The surface that the nanobody covered on its target, a DUF4237 domain-containing protein from Bacillota, was made up of several strands and neighbouring loops, where aromatic and aliphatic side chains lay among charged groups and exposed backbone. All structures and binding outcomes described here were estimated by computation, and none was measured.

The target sequence was: MPSIIERGRVLDRYGEPSGNYLAPKEVPYEQRALAPHSERANYYKYEVRKPFKGMEEEIAPWFDQPGGGNQLYGIDEFGNILSVKELVNKGYLNPIK

The starting nanobody sequence was: QVQLQESGGGLVQPGGSLRLSCAASGRISGILTMSWFRQAPGKEREFVAVARWNSRSTFYADSVQGRFTVSRDDAKNTVYLQMNSLKPEDTAVYYCAIVAMRDGNDIDQYWGQGTQVTVSS

The two are predicted to dock like this:
Amino acid sequence: MPSIIERGRVLDRYGEPSGNYLAPKEVPYEQRALAPHSERANYYKYEVRKPFKGMEEEIAPWFDQPGGGNQLYGIDEFGNILSVKELVNKGYLNPIK
Amino acid sequence: QVQLQESGGGLVQPGGSLRLSCAASGRISGILTMSWFRQAPGKEREFVAVARWNSRSTFYADSVQGRFTVSRDDAKNTVYLQMNSLKPEDTAVYYCAIVAMRDGNDIDQYWGQGTQVTVSS
């Protein structure tokens, strides 16, 4: 569902910034329903510096994981998905420790 | 690899109805959502409705709530937008979009070509 991703939220992902999915940092790994290889992927955190448009969705059960957490991605003014790298480059996200 | 084709647009009087279709071709696996967006001349593209694939839930923009209904036919790989009580403000090109799982942690997005809806007396 469409959402404004508000400044000050902390989001993370298992995987490189060339991808597009983010989750709130509080979401446990198993609620993300990620592919099996994701346990070995690099982990990155971001703080939202400027509000941006996105789609925020409840995660369905996937890859034998229960799901039930939230995931989101950013969209531009045409509804096109933005990568995490693009969100950082545009100043919406700031990488954090 | 996935191609979307919208159809069912046209000219209709205020208060009328149209049913849009979005047919998907090619291999589609891991569908997460199918959505409708619209764009009027000189405006940004705006969200209209979304159908979530696994949960089967739907969500509508406030401007169309109660007038538009999303449905799907899994056997035909087709999503529909039933538009009732149409208003001149609904005039736009309507786009279908699919969001699908690419490789577990990332998604791909596919857009149709659009179908024109014109509501005019």

Residues were numbered sequentially along each chain, without an antibody scheme. At the start, the binder's CDR3 loop reached from target Arg13 across Asn20 and Tyr21 to Ile81, CDR2 met the target's N-terminus and Glu57, and the framework leaned on the target loop from Glu77 to Asn80. Each mutant was made from, and compared with, the best design so far, called the working design.

The first mutant changed Asp106 to Tyr and Gln109 to Lys in CDR3. The aspartate had formed a salt bridge with target Arg13, and the glutamine had hydrogen-bonded to the backbone of target Gly79 and Ile81. Relative to the working design, the pair was predicted to strongly disfavor complex formation. No reliable pose emerged, and either lost polar interaction could have been responsible.

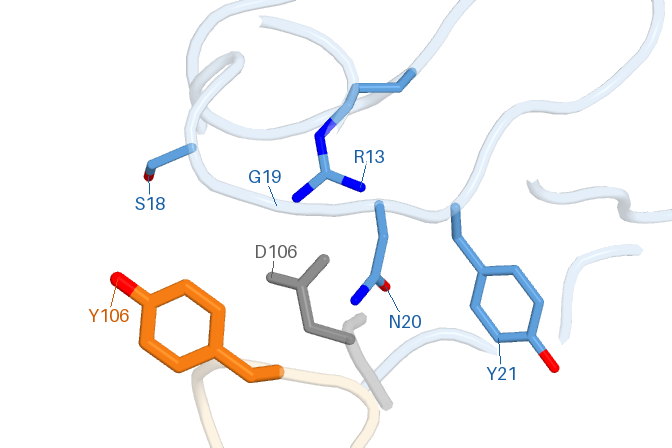
Asp106 (gray) to Tyr (orange), overlaid on the earlier pose, with target Arg13, Gly19 and Asn20 in blue. Each close-up shows one of several predicted models, with close polar atoms joined by dashes; the discussion ignores those that don't recur across predictions.

Gly104 to Asp, Asn105 to Val and Asp106 to Gly altered a CDR3 stretch that had grazed target Phe63, hydrogen-bonded to target Tyr14, Ala35 and Ser38, and paired with target Arg13. For predicted binding, the set was detrimental. The complex could not be placed with confidence; removing neighbouring polar side chains while relocating a glycine may have unsettled the loop.

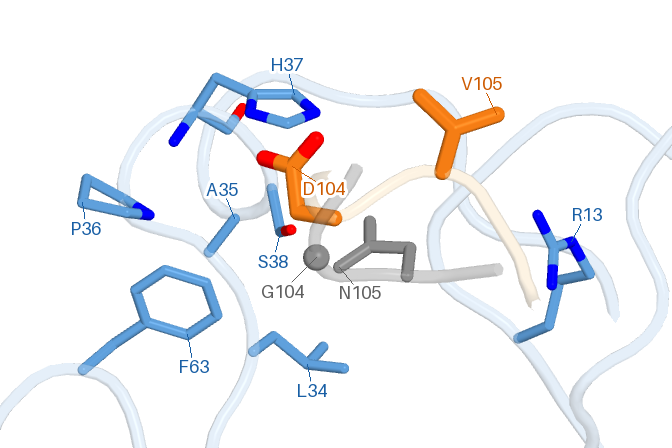
Asn105 to Val and Gly104 to Asp, overlaid on the earlier pose, near target Arg13, Leu34 and Phe63.

Phe59 to Tyr in CDR2 accompanied Val99 to Phe and Ile107 to Pro in CDR3. Phe59 had rested on target Met1 and Pro2, Val99 had skimmed target Tyr73 and Ile81, and Ile107 had nestled among target Asn20, Tyr21, Tyr73 and Ile81. Here the replacements sharply lowered predicted binding. The pose was uncertain, but proline lacks the amide hydrogen that Ile107 may have used in its backbone bond to target Asn20.

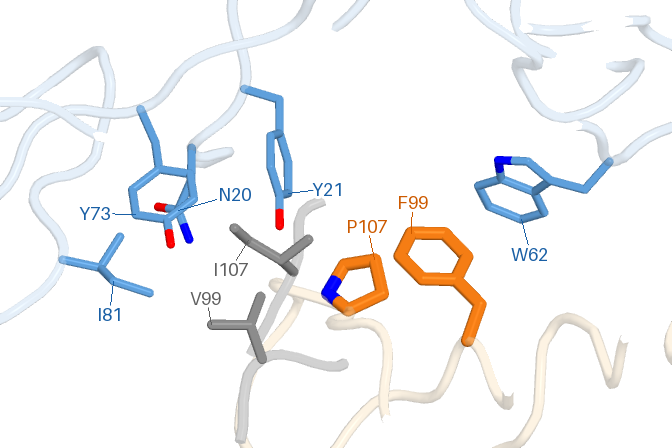
Ile107 to Pro and Val99 to Phe, with target Asn20, Tyr21, Tyr73 and Ile81.

Arg52 to Lys, Asn105 to Thr and Asp106 to Tyr replaced the salt-bridge partners of target Glu57 and Arg13, along with the asparagine bonded to target Tyr14. The prediction: essentially no change in binding. Lys52 bonded to the backbone of target Glu56, Thr105 kept a backbone bond to target Arg13, and Tyr106 reached target Ser18. This tolerance of Tyr106 cast suspicion on Lys109 in the first mutant, although the accompanying replacements might have compensated here.

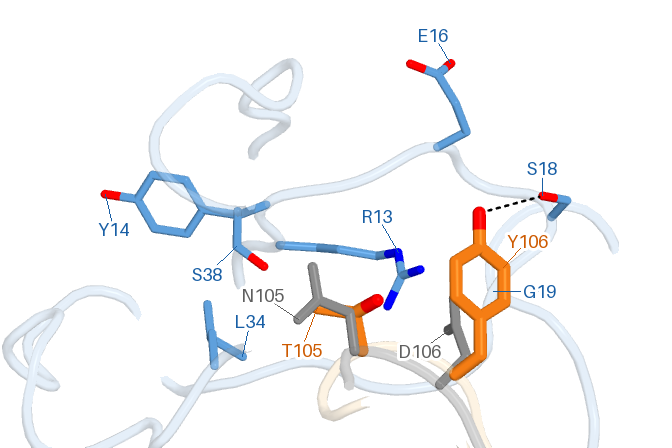
Asn105 to Thr and Asp106 to Tyr, with target Arg13, Ser18 and Leu34.

Asp103 to Asn, at a position just brushing target Ala35, was paired with Asn105 to Met, which removed the amide bonded to target Tyr14, Ala35 and Ser38. With these replacements, affinity was expected to stay about level. Met105 made only glancing contact, while the framework gained a backbone bond to target Phe78. The asparagine's hydrogen bonds thus appeared dispensable, perhaps because they largely replaced bonds to water.

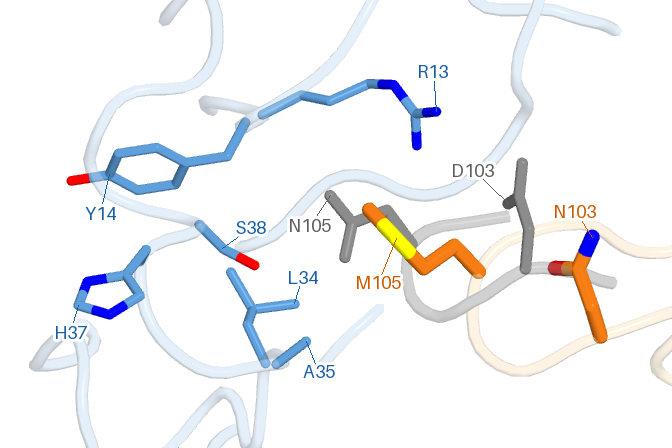
Asn105 to Met and Asp103 to Asn, with target Arg13, Tyr14 and Ala35.

Gly30 to Trp in CDR1 came with Asp103 to Tyr and Ile107 to Gln. The first two positions had scarcely reached target Trp62 and Ala35, whereas Ile107 had lain against target Tyr21, Tyr73 and Ile81. Compared with the working design, the modelled set seemed to disfavor complex formation greatly. No dependable pose was found, but a polar amide would plausibly suit that hydrophobic patch poorly.

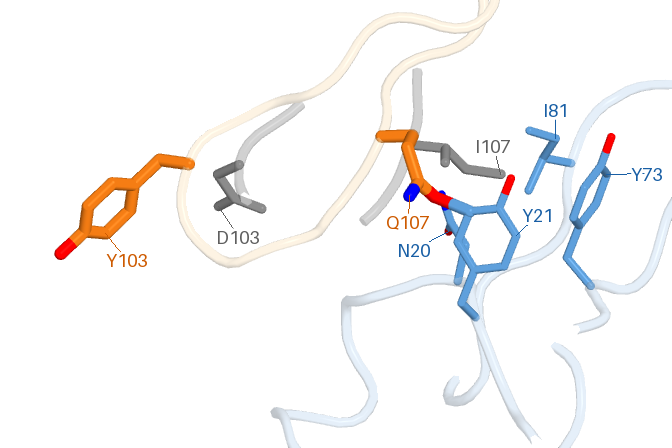
Ile107 to Gln and Asp103 to Tyr, with target Tyr21, Tyr73 and Ile81.

Thr33 to Tyr enlarged a CDR1 residue that had only grazed target Glu57, and Ile107 to Leu moved the branch of the side chain lying on target Tyr21 and Tyr73. For predicted binding the pair was beneficial, and it entered the working design. Tyr33 packed against target Met55 and hydrogen-bonded to target Glu57 and the Met1 backbone, while Leu107 preserved the isoleucine's contacts. The tyrosine's longer reach offered the likelier explanation, though neither replacement was tested alone.

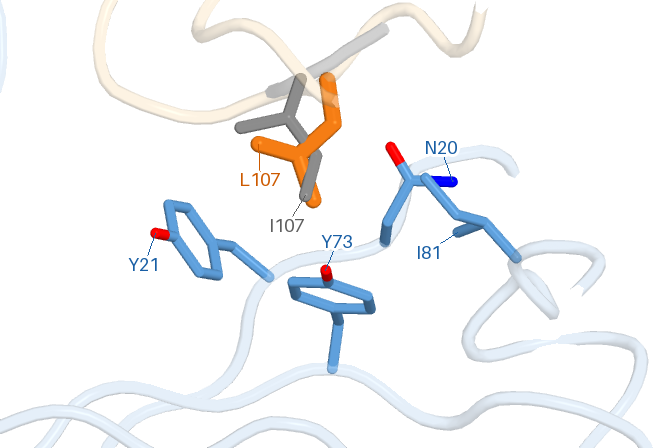
Ile107 to Leu, with target Asn20, Tyr21, Tyr73 and Ile81.

Arg52 to His, Met101 to Trp and Asn105 to Tyr put rings in place of residues that had contacted target Glu57, Tyr21 and Arg13, respectively. Here the replacements kept predicted binding roughly steady. His52 lost the salt bridge, Trp101 met target Gln71, and Tyr105 lay against target Arg13, Tyr21 and Leu34. Either the new packing offset the loss or the bridge had contributed little.

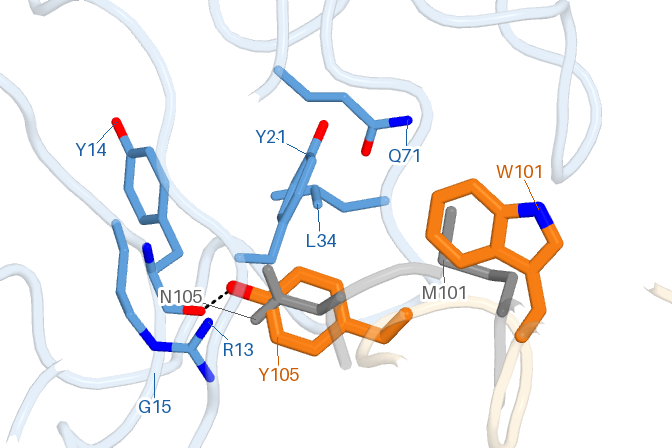
Asn105 to Tyr and Met101 to Trp, with target Arg13, Tyr21, Leu34 and Gln71.

Leu32 to Phe, Tyr33 to Gln and Leu107 to Ser followed. Leu32 had lightly touched target Tyr21 and Glu57, Tyr33 had covered target Met55, and Leu107 had occupied the patch around target Tyr73. The computed result: a far worse binder. Its pose was unresolved, but exchanging two packing side chains for smaller polar ones probably left too little nonpolar contact.

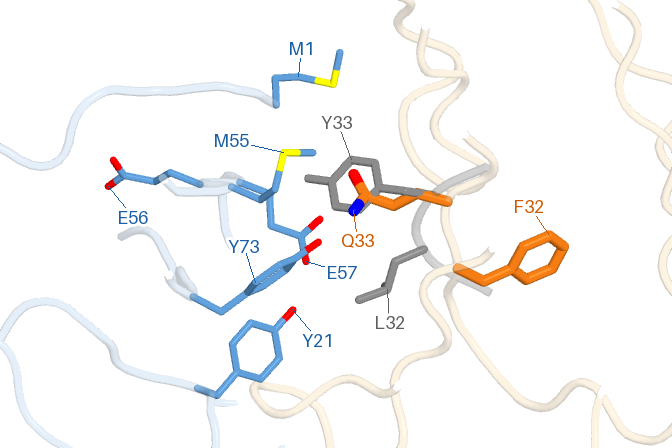
Tyr33 to Gln and Leu32 to Phe, overlaid on the earlier pose, near target Tyr21, Met55 and Glu57.

Leu32 to Phe was also combined with Ser57 to Trp and Gln109 to Met. Leu32 had been marginal and binder Ser57 had lacked a stable contact, but Gln109 had bonded to the backbone of target Gly79 and Ile81. With these replacements, affinity was expected to fall steeply. No convincing pose remained. Methionine cannot reproduce the amide's hydrogen bonds, a possible cause alongside the added aromatic bulk.

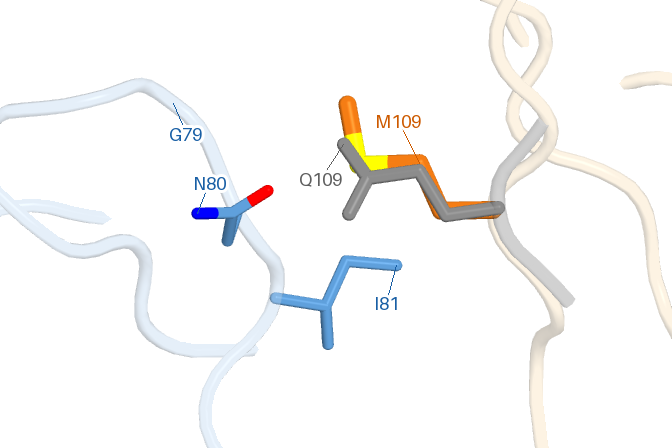
Gln109 to Met, with target Gly79, Asn80 and Ile81.

Ser57 to Glu, Met101 to Arg and Gly104 to Pro were made together. The serine had been free of lasting contacts, the methionine had rested on target Tyr21, and the glycine had skimmed target Tyr21 and Leu34. Relative to the working design, the set was predicted to favor complex formation, and it was carried forward. Binder Glu57 met target Met1, Arg101 lay on target Trp62, and Pro104 fitted against target Ala35, Trp62 and Phe63, although Arg52 lost its salt bridge. Proline may have stiffened the loop while offering the aromatic rings a nonpolar face, but its share was not isolated.

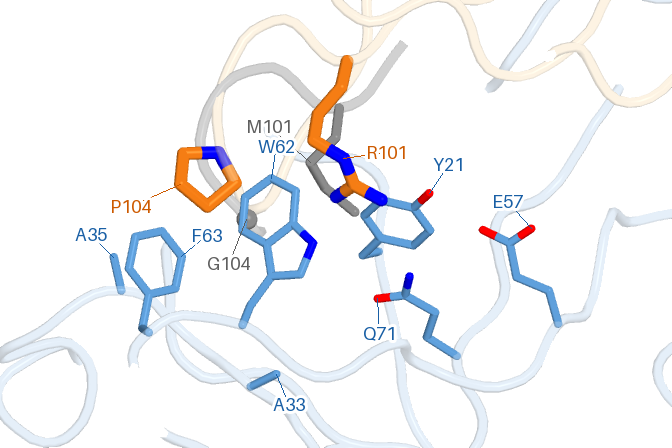
Gly104 to Pro and Met101 to Arg, with target Ala35, Trp62 and Phe63.

Tyr33 to His, Arg101 to Leu and Asn105 to Gln changed the tyrosine spanning target Met1, Met55 and Glu57, the arginine on target Trp62, and an asparagine by then only loosely engaged. For predicted binding, the set was highly detrimental. Leu101 retained target Trp62 and Gln105 bonded to the backbone of target Tyr14 and Tyr21. His33 bonded to target Tyr73 but no longer to target Met1 or Glu57, suggesting that the shorter ring was costly.

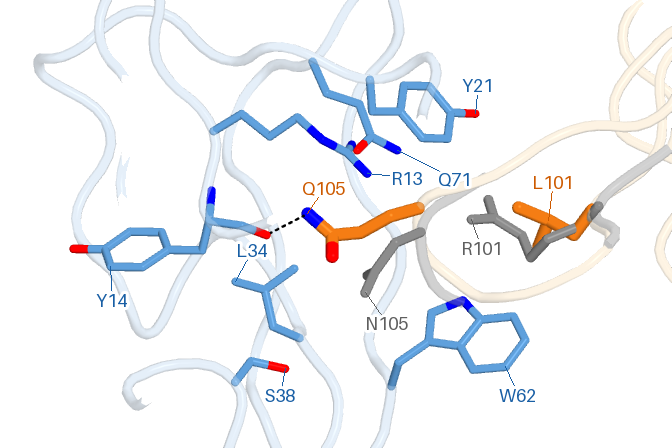
Asn105 to Gln and Arg101 to Leu, with target Tyr14, Tyr21 and Trp62.

Tyr33 to Trp, Thr58 to Pro and Phe59 to Thr all lay near the target's N-terminus, which Tyr33 had hydrogen-bonded, Thr58 had grazed and Phe59 had covered. Here the replacements greatly lowered modelled binding. Trp33 hardly reached target Tyr73, and neither Pro58 nor Thr59 held a contact. This edge of the interface apparently came loose, despite the ring retained at binder position 33.

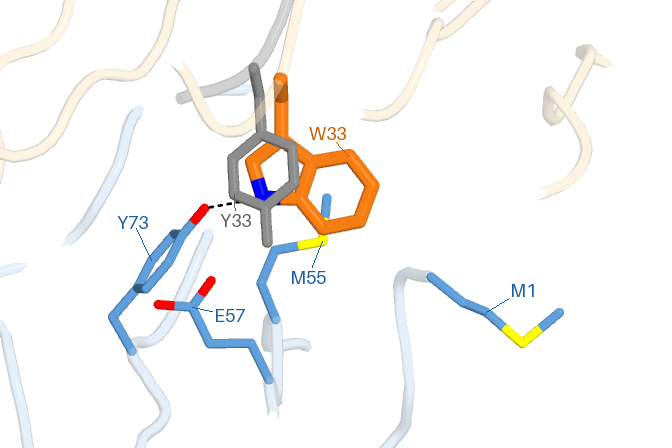
Tyr33 to Trp, with target Met1, Met55, Glu57 and Tyr73.

Thr58 to Ala, Asp106 to Ser and Leu107 to Phe affected a faint contact with target Met1, the salt bridge to target Arg13, and the packing against target Asn20, Tyr21 and Tyr73. The prediction: a much poorer binder. With no trustworthy pose the cause stayed open, but a rigid phenyl ring may not have fitted where isoleucine and leucine had.

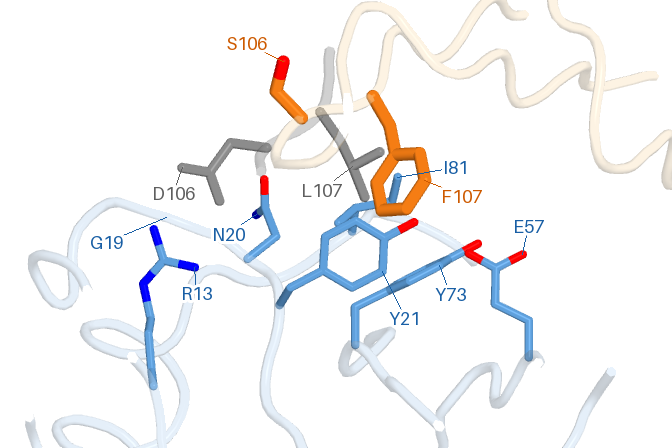
Leu107 to Phe and Asp106 to Ser, with target Arg13, Asn20, Tyr21 and Tyr73.

Leu32 to Ala and Met34 to Val shortened CDR1 side chains with little or no target contact, while Asn105 to Gln lengthened one hovering near target Arg13, Tyr21 and Leu34. With these replacements, affinity was expected to increase, and the mutant became the working design. Gln105 packed against those target residues, bonded to the backbone of target Tyr14, and used its own backbone to bond to target Arg13 and Tyr21. Arg101 gained a salt bridge to target Glu57. Glutamine probably seated the loop more closely, yet it had not rescued the His33 mutant, and Ala32 and Val34, though out of contact, may have helped indirectly.

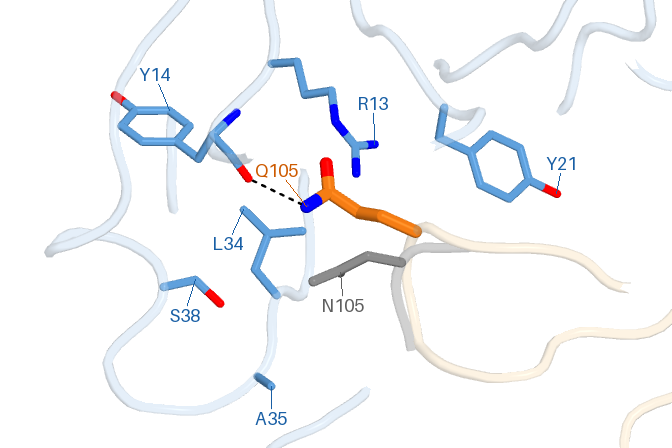
Asn105 to Gln, with target Arg13, Tyr14, Tyr21 and Leu34.

Val50 to Leu, Val99 to Tyr and Asp108 to Met each added bulk. The valines had sat against target Pro2 and Ile81, respectively, and the aspartate had brushed the latter. Relative to the working design, the set was computed to strongly disfavor complex formation. No clear pose was obtained; crowding was plausible, as in the earlier mutant carrying Phe99.

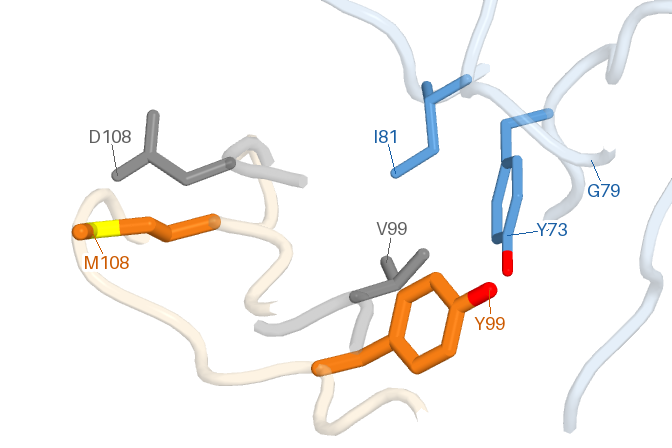
Val99 to Tyr and Asp108 to Met, with target Tyr73, Gly79 and Ile81.

Tyr33 to Val, Arg101 to Thr and Gln109 to Leu replaced the tyrosine and arginine bonded to target Glu57 and the amide bonded to target Gly79 and Ile81. For predicted binding, the combination was severely detrimental. The binder could not be positioned reliably, perhaps because polar anchors had been removed from separate parts of the site at once.

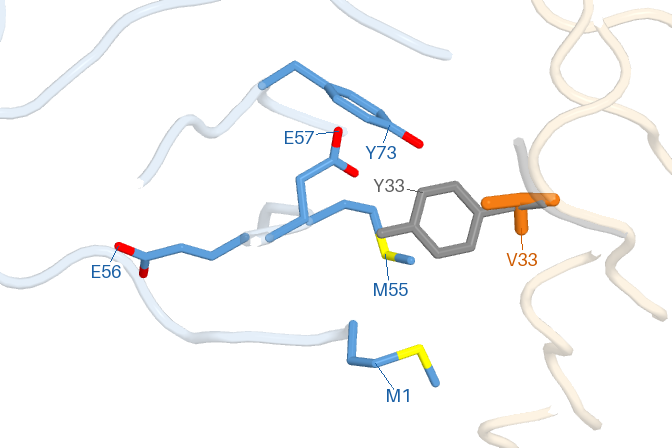
Tyr33 to Val, overlaid on the earlier pose, near target Met1, Met55 and Glu57.

Tyr33 to Arg, Val99 to Trp and Pro104 to Ser changed the residues lying on target Met55, on target Ile81, and on target Trp62 and Phe63. Here the replacements lowered predicted binding drastically. The pose was again uncertain, and added charge, excess bulk or a looser loop could each have disrupted this largely nonpolar packing.

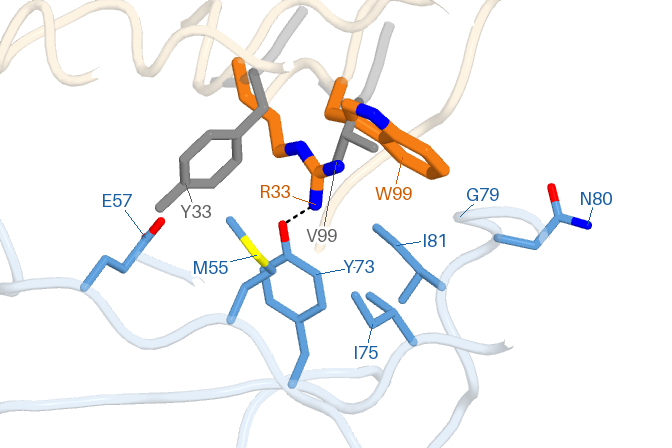
Tyr33 to Arg and Val99 to Trp, with target Met55, Glu57, Tyr73 and Ile81.

Tyr33 to Asp, Pro104 to Leu and Asp106 to Tyr altered the binder's contacts with target Met55 and Glu57, with target Trp62 and Phe63, and with target Arg13. The modelled outcome: a far worse binder. Leu104 still met the aromatic pair and Tyr106 traded the salt bridge for a bond to target Ser18, but Asp33 held only a hydrogen bond to target Tyr73. Since Tyr106 had once been tolerated, losing the Tyr33 ring and placing a carboxylate near target Glu57 seemed the likelier cause.

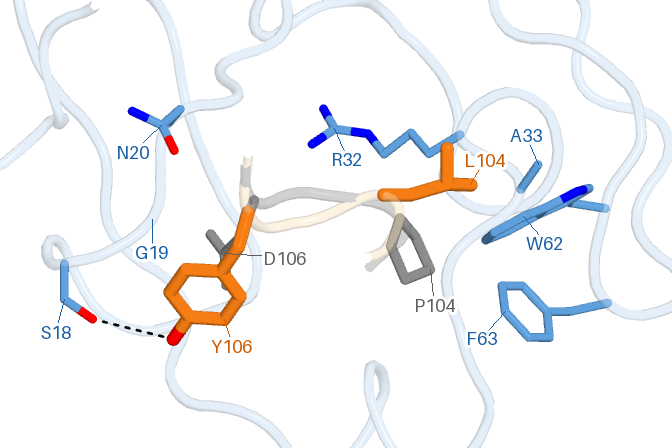
Pro104 to Leu and Asp106 to Tyr, with target Ser18, Gly19, Trp62 and Phe63.

The best design overall carried Leu32 to Ala, Tyr in place of Thr33, Met34 to Val, Ser57 to Glu, Met101 to Arg, Gly104 to Pro, Asn105 to Gln and Ile107 to Leu. It was predicted to bind far better than the starting nanobody, with moderate confidence in the modelled interface.

Its sequence was: QVQLQESGGGLVQPGGSLRLSCAASGRISGIAYVSWFRQAPGKEREFVAVARWNSRETFYADSVQGRFTVSRDDAKNTVYLQMNSLKPEDTAVYYCAIVARRDPQDLDQYWGQGTQVTVSS

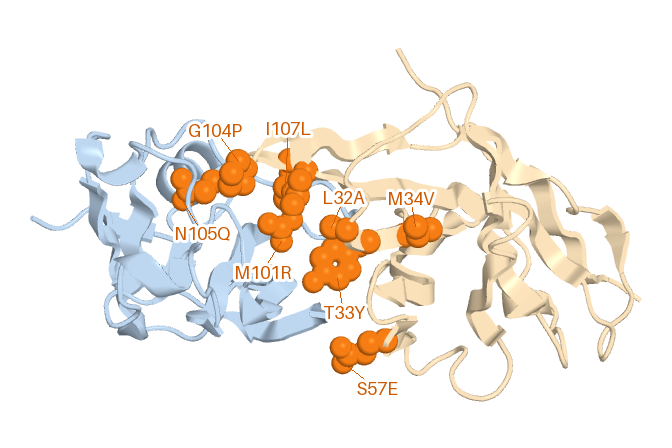
The whole final complex, with the target pale blue, the binder pale orange and side chains differing from the start as orange spheres.

Because replacements always came in groups, the preferences of single positions remained inferences. The predictions favored a binder with tyrosine at 33, its ring on target Met55 and its hydroxyl within reach of target Met1 and Glu57; a branched aliphatic residue at 107 against target Tyr21 and Tyr73; and glutamine at 109 to bond the backbone of target Gly79 and Ile81. Around these they favored Pro104 beside target Trp62 and Phe63, Arg101 opposite target Glu57, Phe59 on target Pro2, and Gln105 along the target backbone, although position 105 accepted varied side chains and the salt bridges from binder Arg52 and Asp106 could be spared in some settings. They weighed against aromatic bulk at binder position 99, against proline, polar residues or phenylalanine at 107, and against giving up Tyr33 or Gln109.